The target is molybdenum cofactor guanylyltransferase, an enzyme that attaches a guanine nucleotide to the molybdenum cofactor. The site spans loops, strands and helices, with a mix of charged, polar and hydrophobic side chains.

Target sequence: MPDALPPCSILILAGGRGQRMGGRDKGLVDWQGEPLIAHVHRAVRPLSDDLVISCNRNQAAYQAYADRLVGDAEADFPGPLAGVIAGLRVARHAWVVVLACDAPLVDRELIEGLLRLAVAGNSAAMVRQGGFWQPMFSVLPKRVLPVLEQAWAAGERSLQKALLREAVQGLECAESDRRLSNFNSPERLQD

Starting binder, a 64-residue miniprotein: MTFREILDELDDWSWRQIAKQRVLRRAAARGNEAAEDLIARLNEEGDLSDSDLDILDRIWEELQ

The predicted pose of the binder on its target:
């Protein structure tokens, strides 16, 4: 039986600047007739009244899928930590779900499992898949924002390492869990 | 092409991390102890240092 869960904000990370090899915005790549972000949006829209997308380009396209957009300061290879900090500053709820924009098979069960784990532990929760942390699938209490800001000021750029400065609950997922699959990987990286 | 050159061509943080994880997982499955050490470091530090990437380049070359 599902337990009652607190309201949450959802932060989808679509930030980052393209490199010479493409410049394509991965969240806007088409899959099954719609951009990847549309699939993620459909899965998460019923779960929250506060959808935030972190992006540094294509704001007009992303606005269709978010209640609000945020950007991070332009920098070479800023990584997801900057996007999380920006998103937490505007998130309206005490619990914030962090998701990749190009994982179209994400579902309610995964998100609620992470949220339940975070709430029960009064801490961040993060997917652990096949022996690796996956910070692009996590739930954060908004109160970690000062910790992340302090880490950033001290030179930290890894979202994972910044989050692990505090207690983090791991949601174990199989290596083969397709809900966590990022779509349209470069062919060189495909099996 | 070295693994570091492959990483430099990726335009996304997530793809860079996935690439590292896939190479390390393949190598660890074959008993490579250096790969197991790098898995532990990646999990602890959230990324790999320049010296770690030198080791990863050698691992990548051995898998080719």

All structures and binding effects here come from calculation, not experiment. Each candidate makes swaps in the parent, meaning the best binder so far, and is compared with it.

## Candidate 1

Glutamate 9 to isoleucine in the first helix comes with arginine 16 to leucine, isoleucine 18 to leucine and glutamine 21 to methionine in the second. Predicted affinity falls sharply, and no reliable pose emerges. In the parent, Gln21 rests against the target's Phe132 and hydrogen-bonds to its Gln134. Methionine cannot replace that bond well, though any of the swaps could contribute.

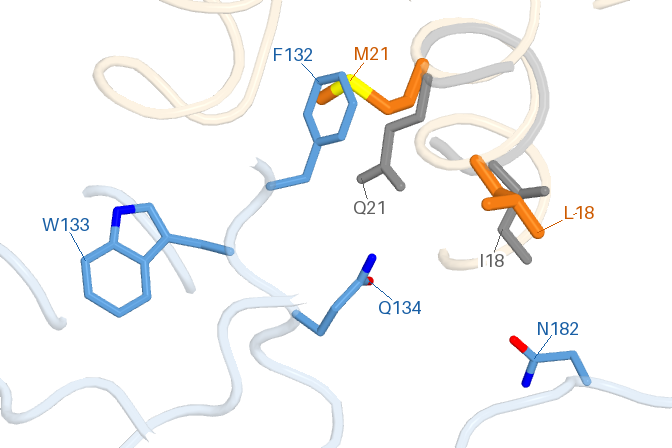
Isoleucine 18 to leucine and glutamine 21 to methionine are overlaid on the parent's pose near target Phe132, Gln134 and Asn182, with old side chains gray, new ones orange and target residues blue. Only one of the repeated predictions is pictured each time, with dashes for its possible hydrogen bonds; the text follows the consensus of the predictions, so the two can differ.

## Candidate 2

Arginine 16 to methionine, alone, is expected to enhance affinity, so this becomes the parent. Neither side chain touches the target consistently. Elsewhere, binder Asp11 gains contact with target Arg20, including a hydrogen bond to its backbone, while binder Ala19 eases away from target Leu189. Any benefit seems indirect.

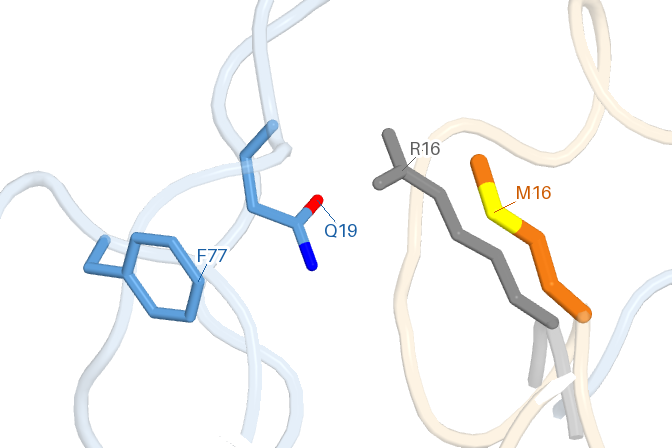
Arginine 16 to methionine is shown with target Gln19 and Phe77.

## Candidate 3

Tryptophan 15 to tyrosine and methionine 16 to arginine, both in the second helix, leave predicted affinity about level, and the parent stays. Trp15 lies against the target's Lys26, Ser185, Pro186 and Leu189. Tyrosine keeps Pro186, reaches Asn182 and hydrogen-bonds to target Asp102 and Asn184, perhaps trading bulk for polar bonds. Position 16 still has no lasting contact.

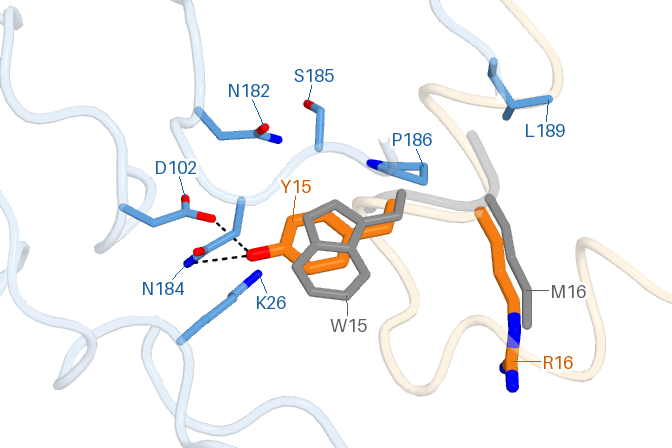
Tryptophan 15 to tyrosine and methionine 16 to arginine appear with target Lys26, Asp102, Asn184 and Pro186.

## Candidate 4

With isoleucine 18 to valine and alanine 19 to valine, midway along the second helix, the binder comes out behind in the prediction. The shorter Val18 only grazes target Asn182, which isoleucine packs against, while Val19 gains contact with target Leu189. The lost packing, or valine's modest liking for helices, may outweigh that gain.

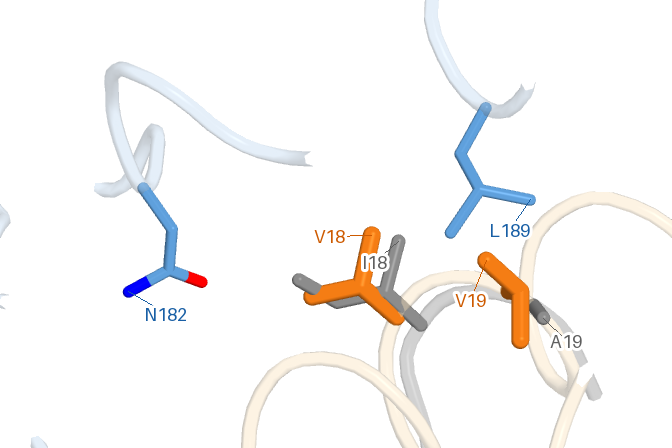
Isoleucine 18 to valine and alanine 19 to valine are drawn with target Asn182 and Leu189.

## Candidate 5

Glutamate 9 to aspartate, paired with tryptophan 13 to phenylalanine at the start of the second helix, is expected to reduce affinity. Either acid at position 9 forms a salt bridge with target Arg188. Trp13 covers the target's Pro78, Gly79, Pro80 and Met136, whereas the smaller ring misses Met136. That is a plausible cause, although binder Asp11 also loses its hydrogen bond to target Arg20.

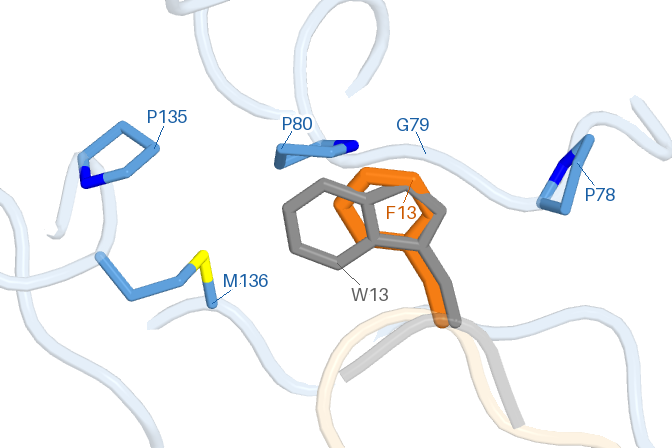
Tryptophan 13 to phenylalanine is shown beside target Pro78, Gly79, Pro80 and Met136.

## Candidate 6

Tryptophan 13 to glutamate is the only swap, and predicted affinity falls steeply. Of the target patch that tryptophan covers, glutamate merely brushes Pro80. Proline and methionine offer a carboxylate no charged partner, so this surface appears to need a broad, nonpolar side chain.

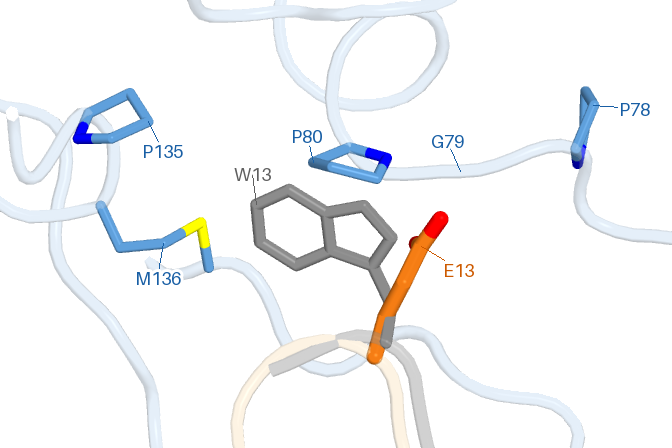
Tryptophan 13 to glutamate is shown with target Pro78, Gly79, Pro80 and Met136.

## Candidate 7

This one combines aspartate 11 to glutamine, in the first loop, with tryptophan 13 to phenylalanine, tryptophan 15 to tyrosine and glutamine 21 to valine. It comes out far behind in the prediction, without a dependable pose. The swaps shrink both tryptophans and remove the amide that bonds to target Gln134. Tyr15 is tolerated in candidate 3, which makes the others likelier suspects.

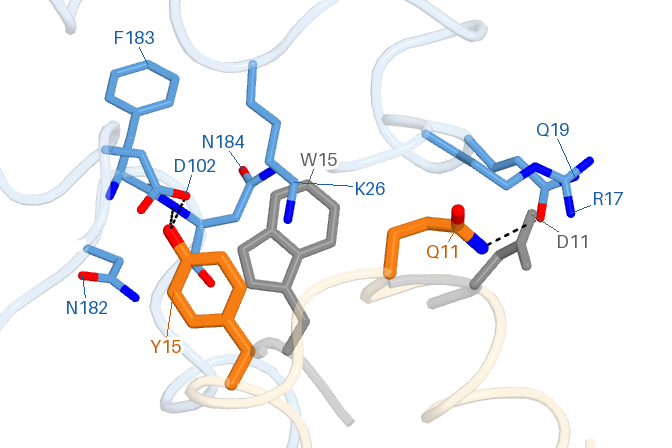
Tryptophan 15 to tyrosine and aspartate 11 to glutamine appear with target Arg17, Gln19, Lys26 and Asp102.

## Candidate 8

Aspartate 11 to threonine, serine 14 to arginine, methionine 16 to arginine and, in the third helix, glutamate 44 to alanine go in together. Predicted affinity rises, making this the parent.

Ser14, early in the second helix, hardly reaches the target. Arg14 extends along the target's Ala100, Met136, Phe137 and Asn182, forms a salt bridge with Asp102 and hydrogen-bonds to the Leu180 backbone. A long chain with a positive tip suits such a partly nonpolar, acidic pocket. Thr11 gives up the bond to target Arg20, and positions 16 and 44 touch little either way. Arg14 is the likeliest contributor, but it is not tested alone here.

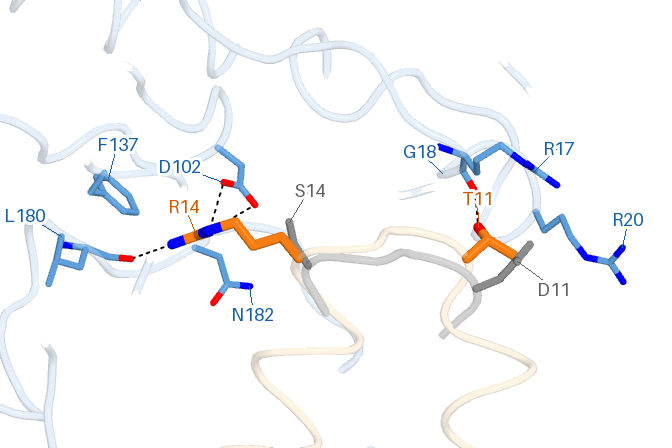
Serine 14 to arginine and aspartate 11 to threonine are drawn with target Arg20, Asp102, Phe137 and Leu180.

## Candidate 9

Glutamine 21 to phenylalanine joins leucine 42 to glutamate, asparagine 43 to aspartate and glutamate 45 to threonine in the third helix. The set is expected to reduce affinity greatly, and the binder has no trustworthy placement. In the parent, Gln21 and Leu42 pack against target Phe132, Asn43 hydrogen-bonds to the backbone of target Gly131 and Trp133, and Glu45 pairs with target Lys161. All these side chains change at once, so the blame cannot be divided.

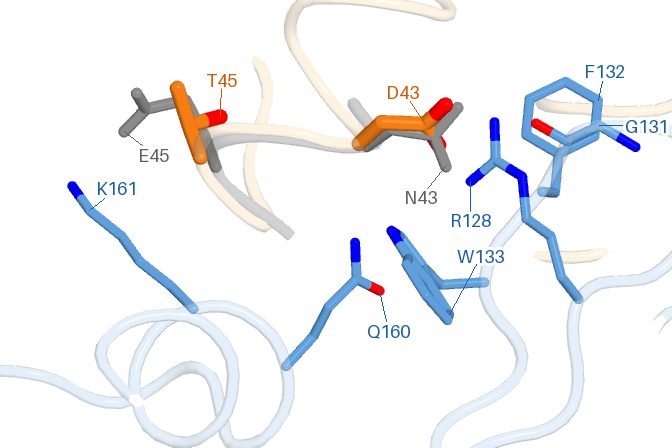
Asparagine 43 to aspartate and glutamate 45 to threonine are overlaid on the parent's pose near target Gly131, Trp133 and Lys161.

## Candidate 10

Here the swaps are asparagine 43 to aspartate and glutamate 45 to tyrosine. Predicted affinity falls a long way, again with no convincing pose. Unlike asparagine, an aspartate side chain cannot donate a hydrogen bond to the target's backbone, and tyrosine lacks the charge to pair with target Lys161. Either loss could be responsible.

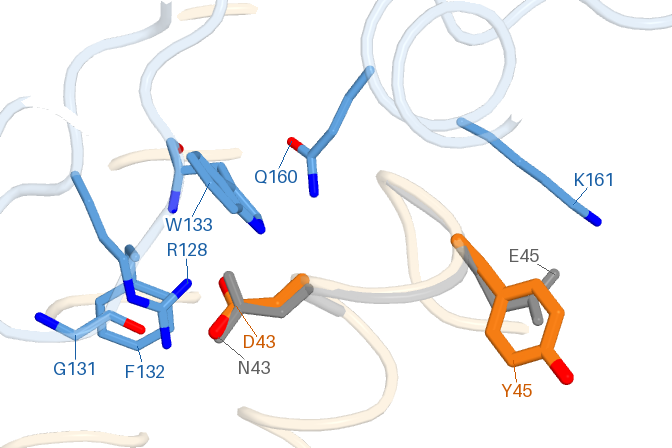
Glutamate 45 to tyrosine and asparagine 43 to aspartate are superimposed on the parent's pose by target Gly131, Trp133 and Lys161.

## Candidate 11

Arginine 14 to aspartate, by itself, puts the binder far behind in the prediction. Aspartate finds a salt bridge with target Lys26, but it abandons arginine's pocket and sets a negative charge near target Asp102. Binder Trp13 also slips off target Pro78 and Met136. This supports a need for length, positive charge or both at position 14.

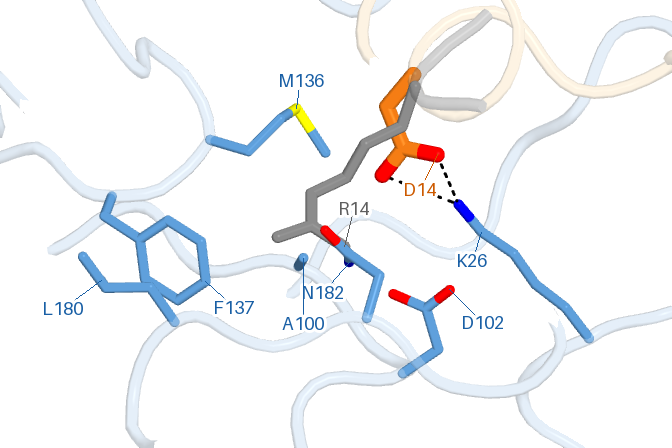
Arginine 14 to aspartate is shown with target Lys26, Asp102, Met136 and Phe137.

## Candidate 12

Tryptophan 15 to aspartate, with alanine 40 to arginine in the third helix, comes out ahead in the prediction and becomes the parent. In place of tryptophan's packing on target Lys26, Ser185 and Pro186, Asp15 forms salt bridges with target Arg24 and Lys26 and a hydrogen bond to Asn182. These may outweigh its closeness to the like-charged target Asp102 and the loss of binder Asp12's bridge to Lys26. Position 40 has no stable target contact before or after, which points to Asp15 without isolating it.

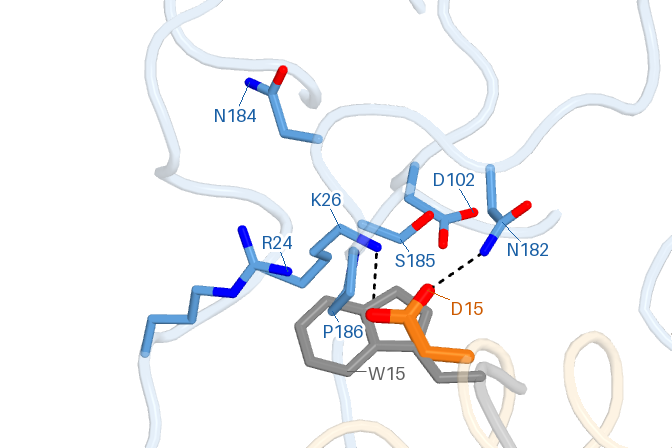
Tryptophan 15 to aspartate is drawn with target Arg24, Lys26, Asp102 and Asn182.

## Candidate 13

Arginine 16 to glycine and isoleucine 18 to proline are expected to reduce affinity severely. Glycine removes a positive charge near target Arg20, and proline still touches target Asn182, so their own contacts explain little. Both residues tend to destabilize helices, and here they sit in the one carrying Trp13 and Arg14. Consistent with a distortion, binder Asp15 loses its bond to target Asn182.

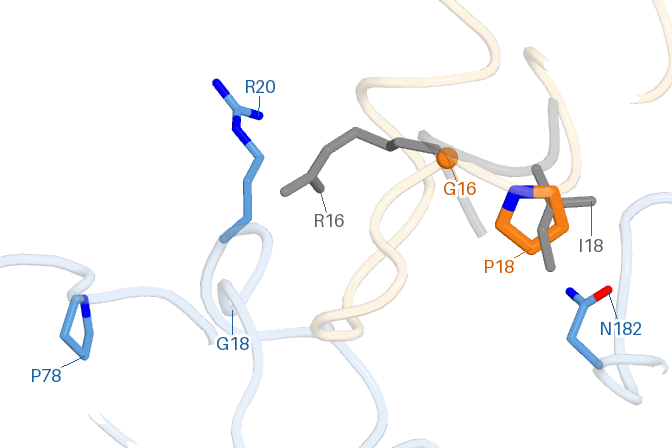
Isoleucine 18 to proline and arginine 16 to glycine appear with target Arg20 and Asn182.

## Candidate 14

Predicted affinity is essentially unchanged by phenylalanine 3 to isoleucine in the first helix and arginine 22 to glutamate in the second, so the parent is kept. Both positions look peripheral. Ile3 just skims target Leu189, and Glu22 exchanges faint contacts with target Asn182 and Gln190 for proximity to the like-charged Glu175. Binder Ile6 gains packing on target Arg188, with no evident net benefit.

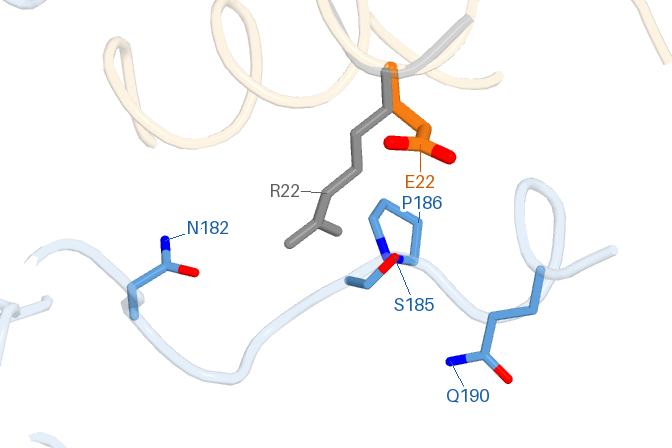
Arginine 22 to glutamate is shown with target Asn182, Ser185, Pro186 and Gln190.

## Candidate 15

When tryptophan 13 to phenylalanine is paired with valine 23 to alanine, further along the same helix, predicted affinity falls. Phe13 holds on to target Pro80 but loses Pro78, Gly79 and Met136. Position 23 makes no persistent target contact in either form, so the smaller ring is the probable cause, as in candidate 5.

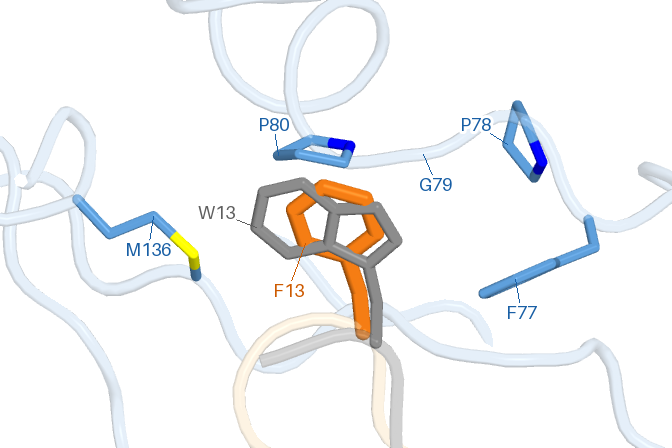
Tryptophan 13 to phenylalanine is drawn with target Pro78, Gly79, Pro80 and Met136.

## What this target wants

The best design overall is candidate 12, with a confidently modelled interface and much higher predicted affinity than the start. It carries aspartate 11 to threonine, serine 14 to arginine, tryptophan 15 to aspartate, alanine 40 to arginine and glutamate 44 to alanine.

Final sequence: MTFREILDELTDWRDRQIAKQRVLRRAAARGNEAAEDLIRRLNAEGDLSDSDLDILDRIWEELQ

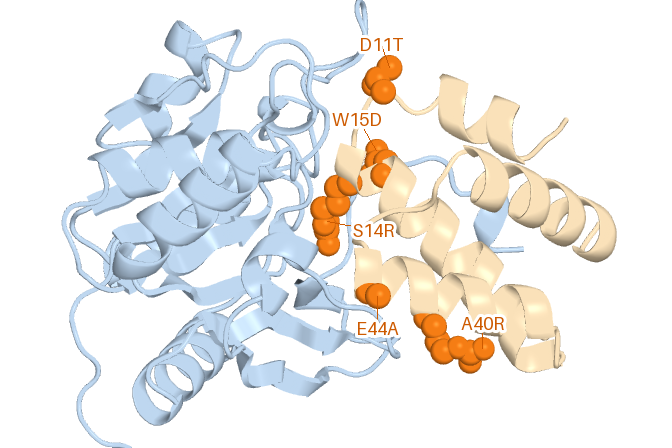
The final complex shows the target in pale blue and the binder in pale orange, with side chains that differ from the start as orange spheres.

The predictions favor a run of contrasting side chains at the start of the binder's second helix. Position 13 wants tryptophan against the target's Pro78 to Pro80 and Met136. Position 14 wants a long cation reaching target Asp102. Position 15 accepts aromatics but appears to do better with an acid facing target Arg24 and Lys26.

They also favor keeping the binder's second contact area, though the evidence comes from combined swaps. There, nonpolar Leu42 and the amide Gln21 meet target Phe132, Gln21 bonds to target Gln134, Asn43 bonds to the target's backbone, and acidic Glu45 pairs with target Lys161.

The changes to avoid, going by the predictions, are a smaller or acidic residue at binder position 13, an acid at 14, glycine and proline within the second helix, and stripping the polar partners from positions 21, 43 and 45.